The target is the sulfurtransferase complex subunit TusC from Buchnera aphidicola.

Target sequence: MKKIAVIFSNTPYGNYIGLDGLKFALSASCYLKKISFFFINDGVFYIINNKNKNLIVSHSFYSYFKLLKLYNINNFYLCYDSLLKRGLHNHVDFVIKVNICSFLNIRYQINKFDIIFNF

Starting minibinder sequence: PLTLGQLALRTMIALDKAESPEEARDVLRRYAERFLREGQIKRATVRDAPDDPDIVIVNLWKSPTESAEMFVRLSKIRVRKANPQRN

Backbone model:
Amino acid sequence: MKKIAVIFSNTPYGNYIGLDGLKFALSASCYLKKISFFFINDGVFYIINNKNKNLIVSHSFYSYFKLLKLYNINNFYLCYDSLLKRGLHNHVDFVIKVNICSFLNIRYQINKFDIIFNF
Amino acid sequence: PLTLGQLALRTMIALDKAESPEEARDVLRRYAERFLREGQIKRATVRDAPDDPDIVIVNLWKSPTESAEMFVRLSKIRVRKANPQRN
């Protein structure tokens, strides 16, 4: 069974590509040894919970995060350097529990995976 | 028509059956070609990473703005020649 990394590096706004990535992850979960999610660059906006609606992630995407949790998929990593670059480094309200890591640590971890999907 | 996620899943399952890096490359090319023939995608590329020959890069496009990318590390492909369940 494979270890799979799923990277979200592009904005969630104005497209459905991130949603396709989450649907893939749910469908693939029974064929995987391990799946981990990495939110880098503009992909950090998938995780930010901003009640002022300036950085709102779609309701559908949030619902799929809940389903991943039910499937015991809990390996979510958020790039600190990407938050810092966007002035979000002091944000404390995320839509799910995430592990905040440096970009270098994320790059090191991703290299251990068998297949990497970039959505 | 299948979504990009469903195409990725079918490709991943076929990769799990590959017994060598060469077979894995063949799977990736055959499935990309199959998806094109079936009209599931409009464009596909399968290429070795320019700086790392251990990595094959697959891109699948349904449209200029709807695509997925896979990075497959060939050194991680499981060899099936010594199947312990058959011994």

Every structure and binding outcome described here is a computational prediction, not a measurement.

The first design carries Ser67→Arg and scores above the starting binder, so it becomes the template. Ser67, in the binder's third strand, has no consistent contact with the target, while the longer arginine just reaches the target's Asn10, Ile17 and Asn118. On the binder's first helix, Met12 loses touch with the target's Tyr31. These small changes do not clearly explain the gain.

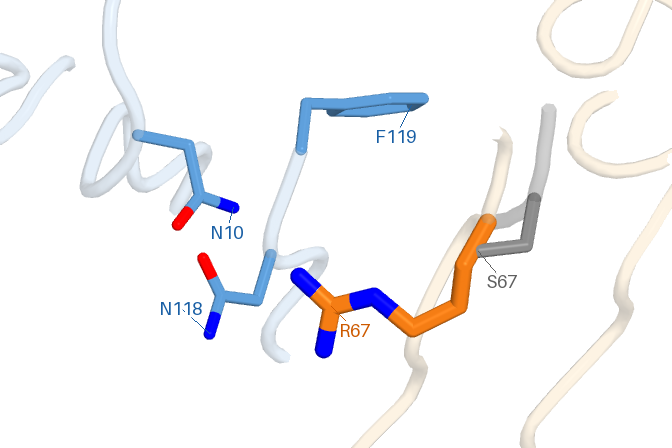
Ser67→Arg beside the target's Asn10, Asn118 and Phe119, with the old side chain in gray, the new one in orange and target residues in blue. In every panel, a dashed line is a polar contact in that particular model; some don't hold up in repeat predictions, and the text doesn't count them.

Arg73→Glu, further along the same strand, is predicted to weaken binding. Arg73 makes a main-chain hydrogen bond with the target's Asp114, whereas glutamate loses that bond and only grazes Phe113 and Asp114. Repulsion between the two carboxylates is a plausible cause. The binder's Lys76 gains hydrogen bonds to the backbone of the target's Asn111 and Phe113, but these do not rescue the design.

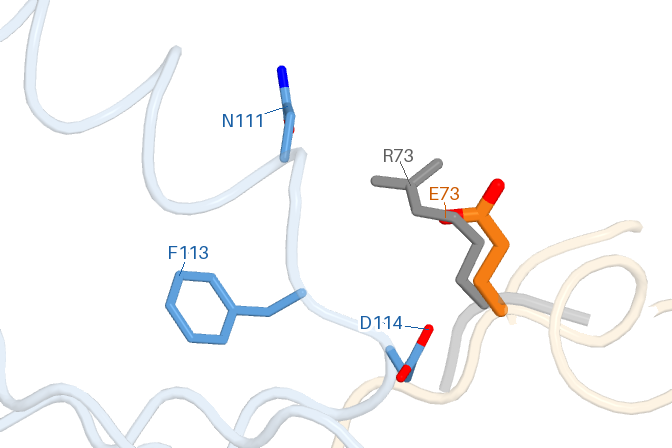
Arg73→Glu with the target's Asn111, Phe113 and Asp114.

Leu9→Met is predicted to be tolerated, with no real gain, and the template keeps leucine. Leu9 projects from the first helix onto a target helix, meeting Phe24, Ser27 and Ala28. Methionine covers the same residues and extends to Tyr31. One flexible hydrophobic side chain apparently serves about as well as the other.

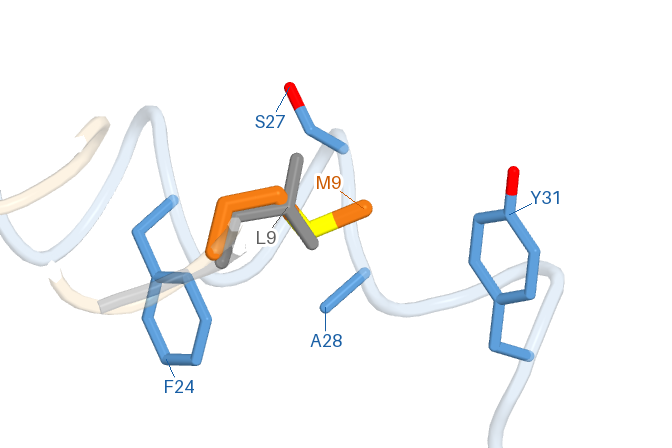
Leu9→Met with the target's Phe24, Ser27, Ala28 and Tyr31.

With Arg73→Phe, the design is expected to be a stronger binder and becomes the template. Phenylalanine preserves the main-chain bond to the target's Asp114 and lays its ring against Asp114 and Ile116, probably adding hydrophobic burial to the strand pairing. The binder's Lys76 again bonds to the backbone of Asn111 and Phe113. Since it also did so with Glu73, the ring and the intact pairing are the likelier source of the benefit.

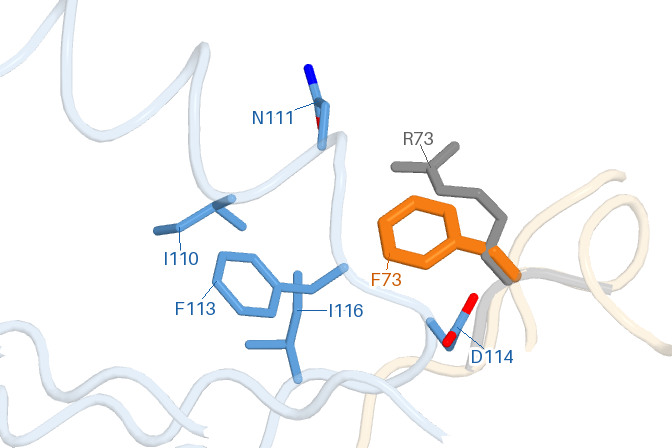
Arg73→Phe with the target's Asn111, Phe113, Asp114 and Ile116.

Glu69→Pro/Phe73→Leu scores level with the template and is not kept. Glu69, also in the third strand, bonds to the target's Asn118 through both main chain and side chain. Proline, which has no amide hydrogen to donate, makes no lasting contact. The binder shifts on the target: Leu73 rests against Phe117 instead of Asp114 and Ile116, and the binder's Phe71 trades its backbone bond with Ile116 for contact with Phe117. New packing may offset the lost pairing, but this is a different arrangement and says little about either mutation alone.

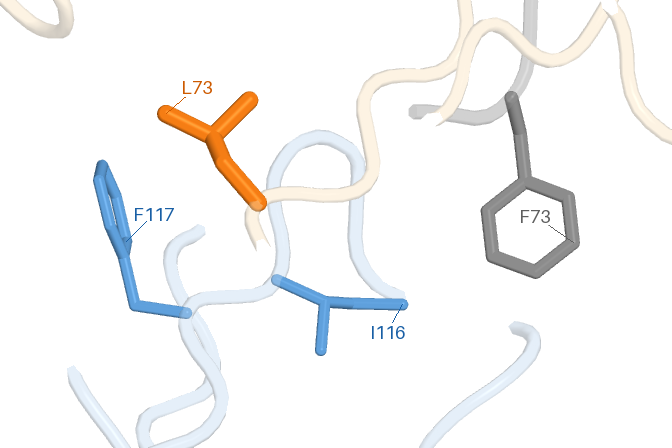
Phe73→Leu with the target's Ile116 and Phe117, the old binder superimposed on the new pose.

Leu9→Tyr is predicted to bind more weakly than the template. Tyrosine still meets the target's Phe24 and Ala28 but loses Ser27. Given that methionine is accepted here, the rigid ring probably fits this helical surface less well than a pliable aliphatic chain.

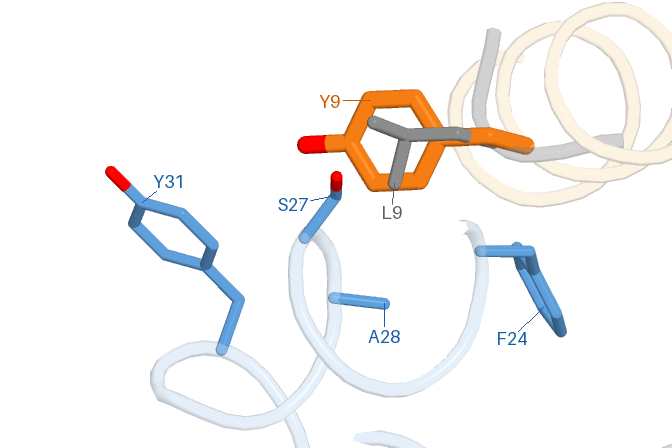
Leu9→Tyr with the target's Phe24, Ser27, Ala28 and Tyr31.

The double mutation Leu9→Gln/Arg67→Glu is predicted to be severely damaging. It puts a polar amide in place of the leucine that meets the target's Phe24, Ser27 and Ala28, and reverses the charge near Asn10, Ile17 and Asn118. The binder can no longer be placed reliably, so there are no new contacts to interpret, and this design alone cannot apportion the blame.

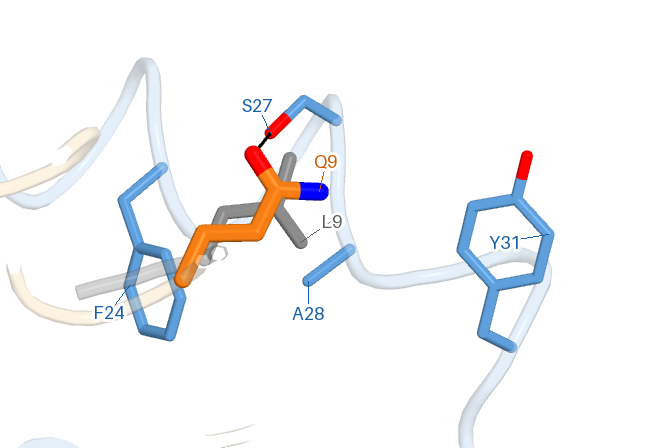
Leu9→Gln with the target's Phe24, Ser27, Ala28 and Tyr31.

Leu9→Gln by itself scores far below the template. Glutamine keeps contact with the target's Phe24 and forms a hydrogen bond to Ser27, but loses Ala28, while the binder's Phe73 loses its side-chain contact with Asp114. The new bond seems poor compensation for placing an amide on a largely nonpolar patch. This mutation could account for much of the preceding loss, leaving the effect of Glu67 unknown.

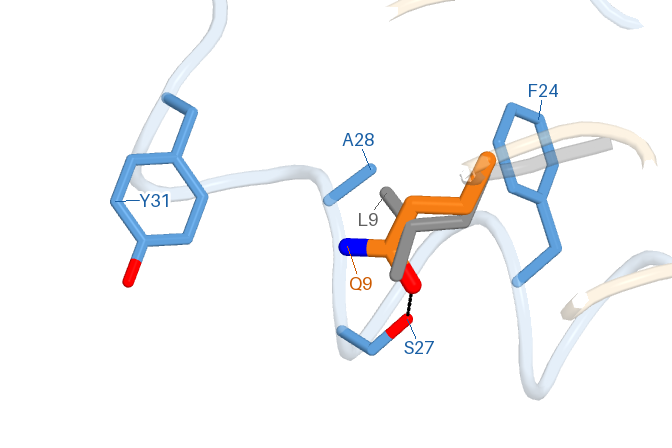
Leu9→Gln as a single mutation, with the target's Phe24, Ser27, Ala28 and Tyr31.

Ala8→Leu/Arg80→Asn is predicted to be advantageous, and both mutations enter the template. Ala8, in the first helix, touches the target's Phe24 and Phe117. Leucine keeps both and reaches Phe119, while the binder's Met70 picks up the target's Ile115. Residue 80 lies in a loop and has no persistent target contact as either arginine or asparagine. Fuller packing among the aromatic rings is an appealing explanation, but the two mutations arrive together and neither can be given the credit.

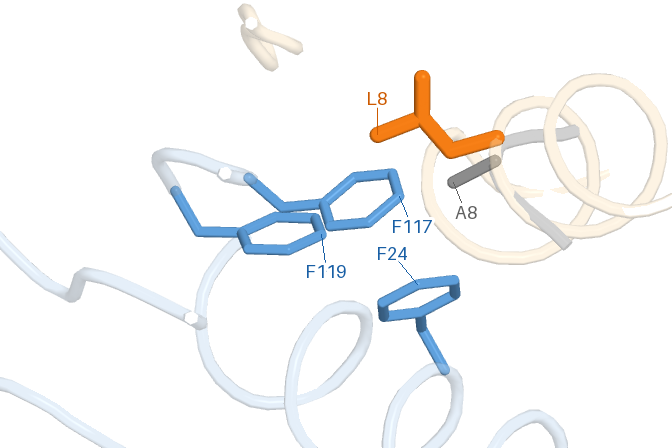
Ala8→Leu with the target's Phe24, Phe117 and Phe119.

The reversion Phe73→Arg is expected to give a much weaker binder. Arginine retains the main-chain bond to the target's Asp114 and adds hydrogen bonds to Asn111, but the ring's contacts with Asp114 and Ile116 disappear. The binder's Lys76 also loses its bonds to the backbone of Asn111 and Phe113. As before, the aromatic side chain appears more valuable here than a charged one, even one that finds polar partners.

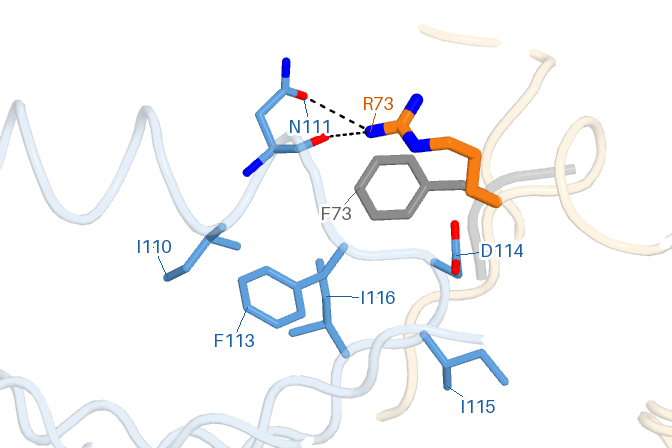
Phe73→Arg with the target's Asn111, Phe113, Asp114 and Ile116.

Ala68→Gly leaves predicted binding essentially unchanged, and the template stands. The alanine methyl group, on the third strand, rests against the target's Phe119, whereas glycine only brushes Ile17, Asn118 and Phe119. The binder's Leu8 and Met70 lose Phe119 and Ile115 respectively, while its Leu4 and Met12 gain the target's Ile17 and Phe24. The methyl group seems dispensable, perhaps because the packing redistributes.

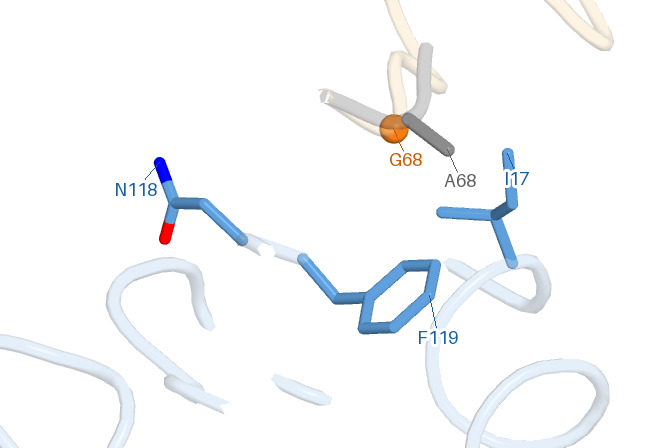
Ala68→Gly with the target's Ile17, Asn118 and Phe119.

Met12→Leu/Ala68→Val is predicted to strengthen binding and gives the new template. In the first helix, Met12 contacts the target's Ile4, Leu32 and Phe117. Leucine keeps Ile4 and exchanges the others for Phe24 and Ile115. Val68 meets Phe119 as alanine did, with a larger, β-branched side chain well suited to a strand. A snugger fit at either site could explain the gain, and their contributions are not separated.

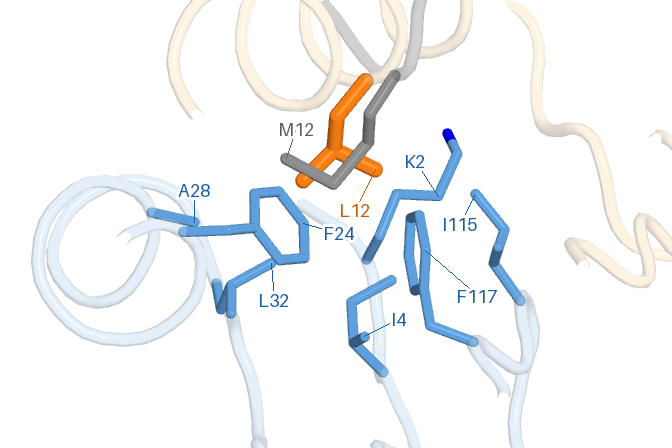
Met12→Leu with the target's Ile4, Phe24, Leu32, Ile115 and Phe117.

Leu12→Tyr/Met70→Trp scores below the template. Tyr12 keeps leucine's partners on the target, adds Lys2, Tyr31 and Leu32, and hydrogen-bonds to the backbone of Lys2 and Tyr31. Trp70, on the third strand, meets Phe117 just as methionine does. Elsewhere, the binder's Leu8 loses Phe119, and the contacts around the target's Ile17 rearrange. The two large rings may crowd the interface, though either could be responsible. Touching more of the target does not ensure a better prediction.

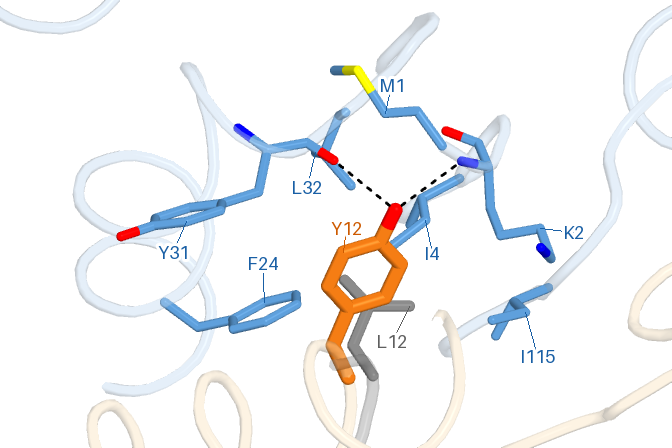
Leu12→Tyr with the target's Lys2, Ile4, Phe24, Tyr31, Leu32 and Ile115.

The Val72→Ala design is predicted to bind more weakly. Val72 sits in the third strand against the target's Ile115, while alanine falls short of it and only skims Asp114. The loss of hydrophobic contact, and perhaps of valine's preference for strands, seems to outweigh gains elsewhere, including a hydrogen bond from the binder's Asp16 to the target's Tyr31.

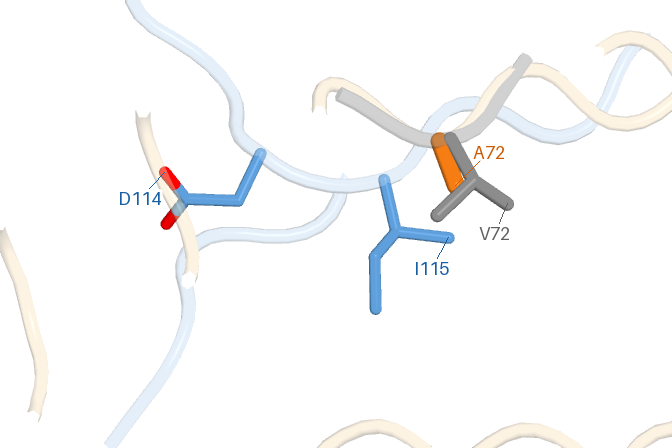
Val72→Ala with the target's Asp114 and Ile115.

Leu8→Lys/Asp16→Leu is predicted to weaken binding greatly. Lys8 retains leucine's contacts with the target's Phe24 and Phe119, adds Phe117 and bonds to the backbone of Asn118, but it brings a charge into an aromatic cluster. Further along the first helix, Asp16 forms a salt bridge with the target's Lys2, which Leu16 replaces with nonpolar contact to Lys2 and Leu32. Burying the charge and losing the ion pair are both plausible costs, and the design does not distinguish them.

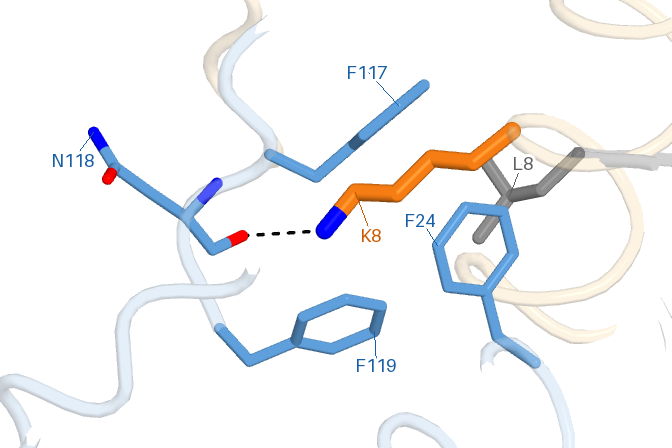
Leu8→Lys with the target's Phe24, Phe117, Asn118 and Phe119.

Returning to alanine with Leu8→Ala is predicted to be tolerated, though the template retains leucine. Alanine meets the target's Phe24 and Phe117 instead of Phe24 and Phe119. The binder's Leu4, Leu9 and Leu12 give up some packing, while its Phe73 regains contact with the target's Asp114. Leucine is therefore not essential in this background, which cautions against attributing the earlier gain from Ala8→Leu/Arg80→Asn to position 8 alone.

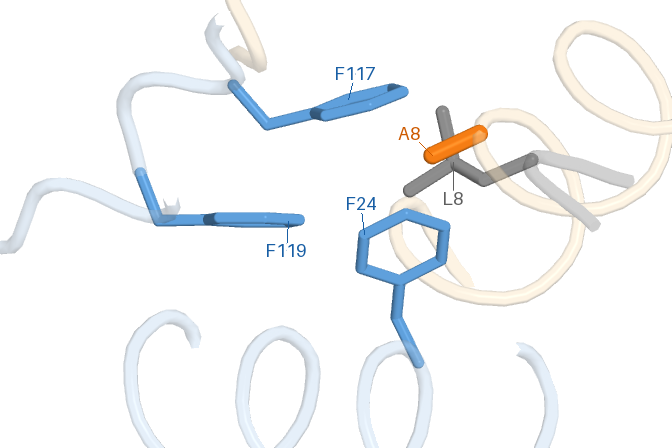
Leu8→Ala with the target's Phe24, Phe117 and Phe119.

Gly5→Phe scores about the same as the template and is not adopted. Gly5, early in the first helix, is only just within reach of the target's Phe24, whereas phenylalanine spreads across Asp20, Lys23 and Phe24. The binder's Leu8 and Leu12 gain contacts, but its Leu9 loses the target's Ala28 and Tyr31, and the salt bridge from Asp16 to the target's Lys2 breaks. The gains and losses may simply cancel.

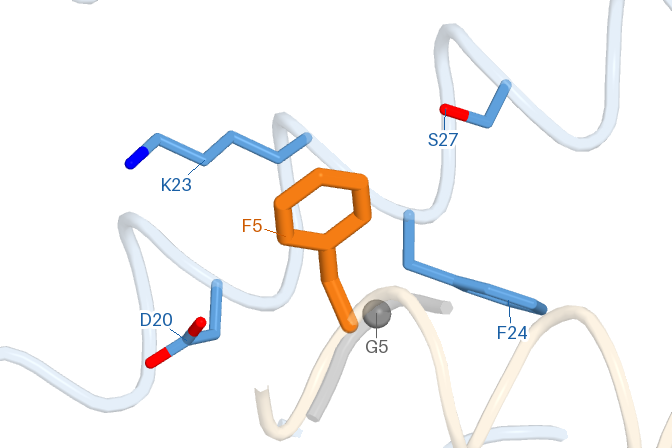
Gly5→Phe with the target's Asp20, Lys23, Phe24 and Ser27.

Gly5→Ala is likewise predicted to be neutral, and glycine stays. The methyl group touches the target's Lys23 and Phe24, and the binder's Leu8, Leu12 and Leu15 gain hydrophobic contacts. Again Leu9 loses the target's Tyr31 and Asp16 loses its salt bridge. Position 5 seems to accept small or large side chains without net benefit, and the salt bridge appears expendable when other contacts replace it.

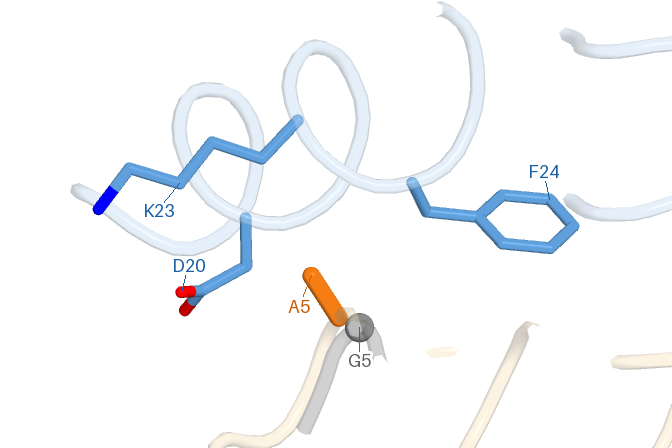
Gly5→Ala with the target's Asp20, Lys23 and Phe24.

The best design overall is the template carrying Ala8→Leu/Met12→Leu/Ser67→Arg/Ala68→Val/Arg73→Phe/Arg80→Asn. It scores far above the starting binder, and its interface is predicted with confidence.

Final sequence: PLTLGQLLLRTLIALDKAESPEEARDVLRRYAERFLREGQIKRATVRDAPDDPDIVIVNLWKSPTERVEMFVFLSKIRVNKANPQRN

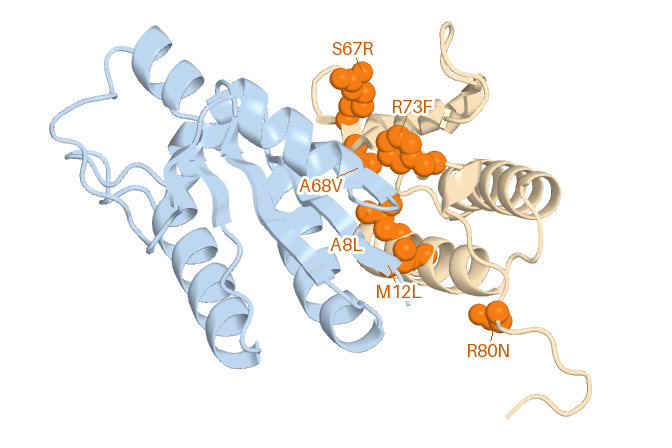
The final complex, with the target in pale blue, the binder in pale orange and the side chains that differ from the start as orange spheres.

Against TusC, the predictions favor a binder that pairs a strand with the target's C-terminal strand and lays a hydrophobic helix alongside. The main chains of the binder's Glu69, Phe71 and Phe73 bond to the target's Asn118, Ile116 and Asp114. Nonpolar side chains support this pairing: Val68 against Phe119, Met70 against Phe117, Phe71 against Ile116 and Val72 against Ile115. Position 73 does better with phenylalanine than with arginine or glutamate, and position 72 with valine than with alanine. Arginine is preferred to serine at 67, for reasons the contacts leave unclear.

On the binder's helix, the predictions favor moderately sized nonpolar residues facing the target's Ile4, Phe24, Ala28, Tyr31 and Phe119: leucine or alanine at 8, leucine or methionine at 9, and leucine at 12. Position 5 is permissive. Polar contacts surround this core, with the binder's Asp16 and Lys62 forming salt bridges to the target's Lys2 and Asp20, and its Lys76 bonding to the backbone of Asn111 and Phe113. The changes to avoid are glutamine or tyrosine at 9, a charged residue at 73, truncation at 72, large rings at 12 and 70 together, and lysine at 8 combined with leucine at 16. In these models, extra hydrogen bonds do not make up for putting polar groups where the target offers a hydrophobic surface.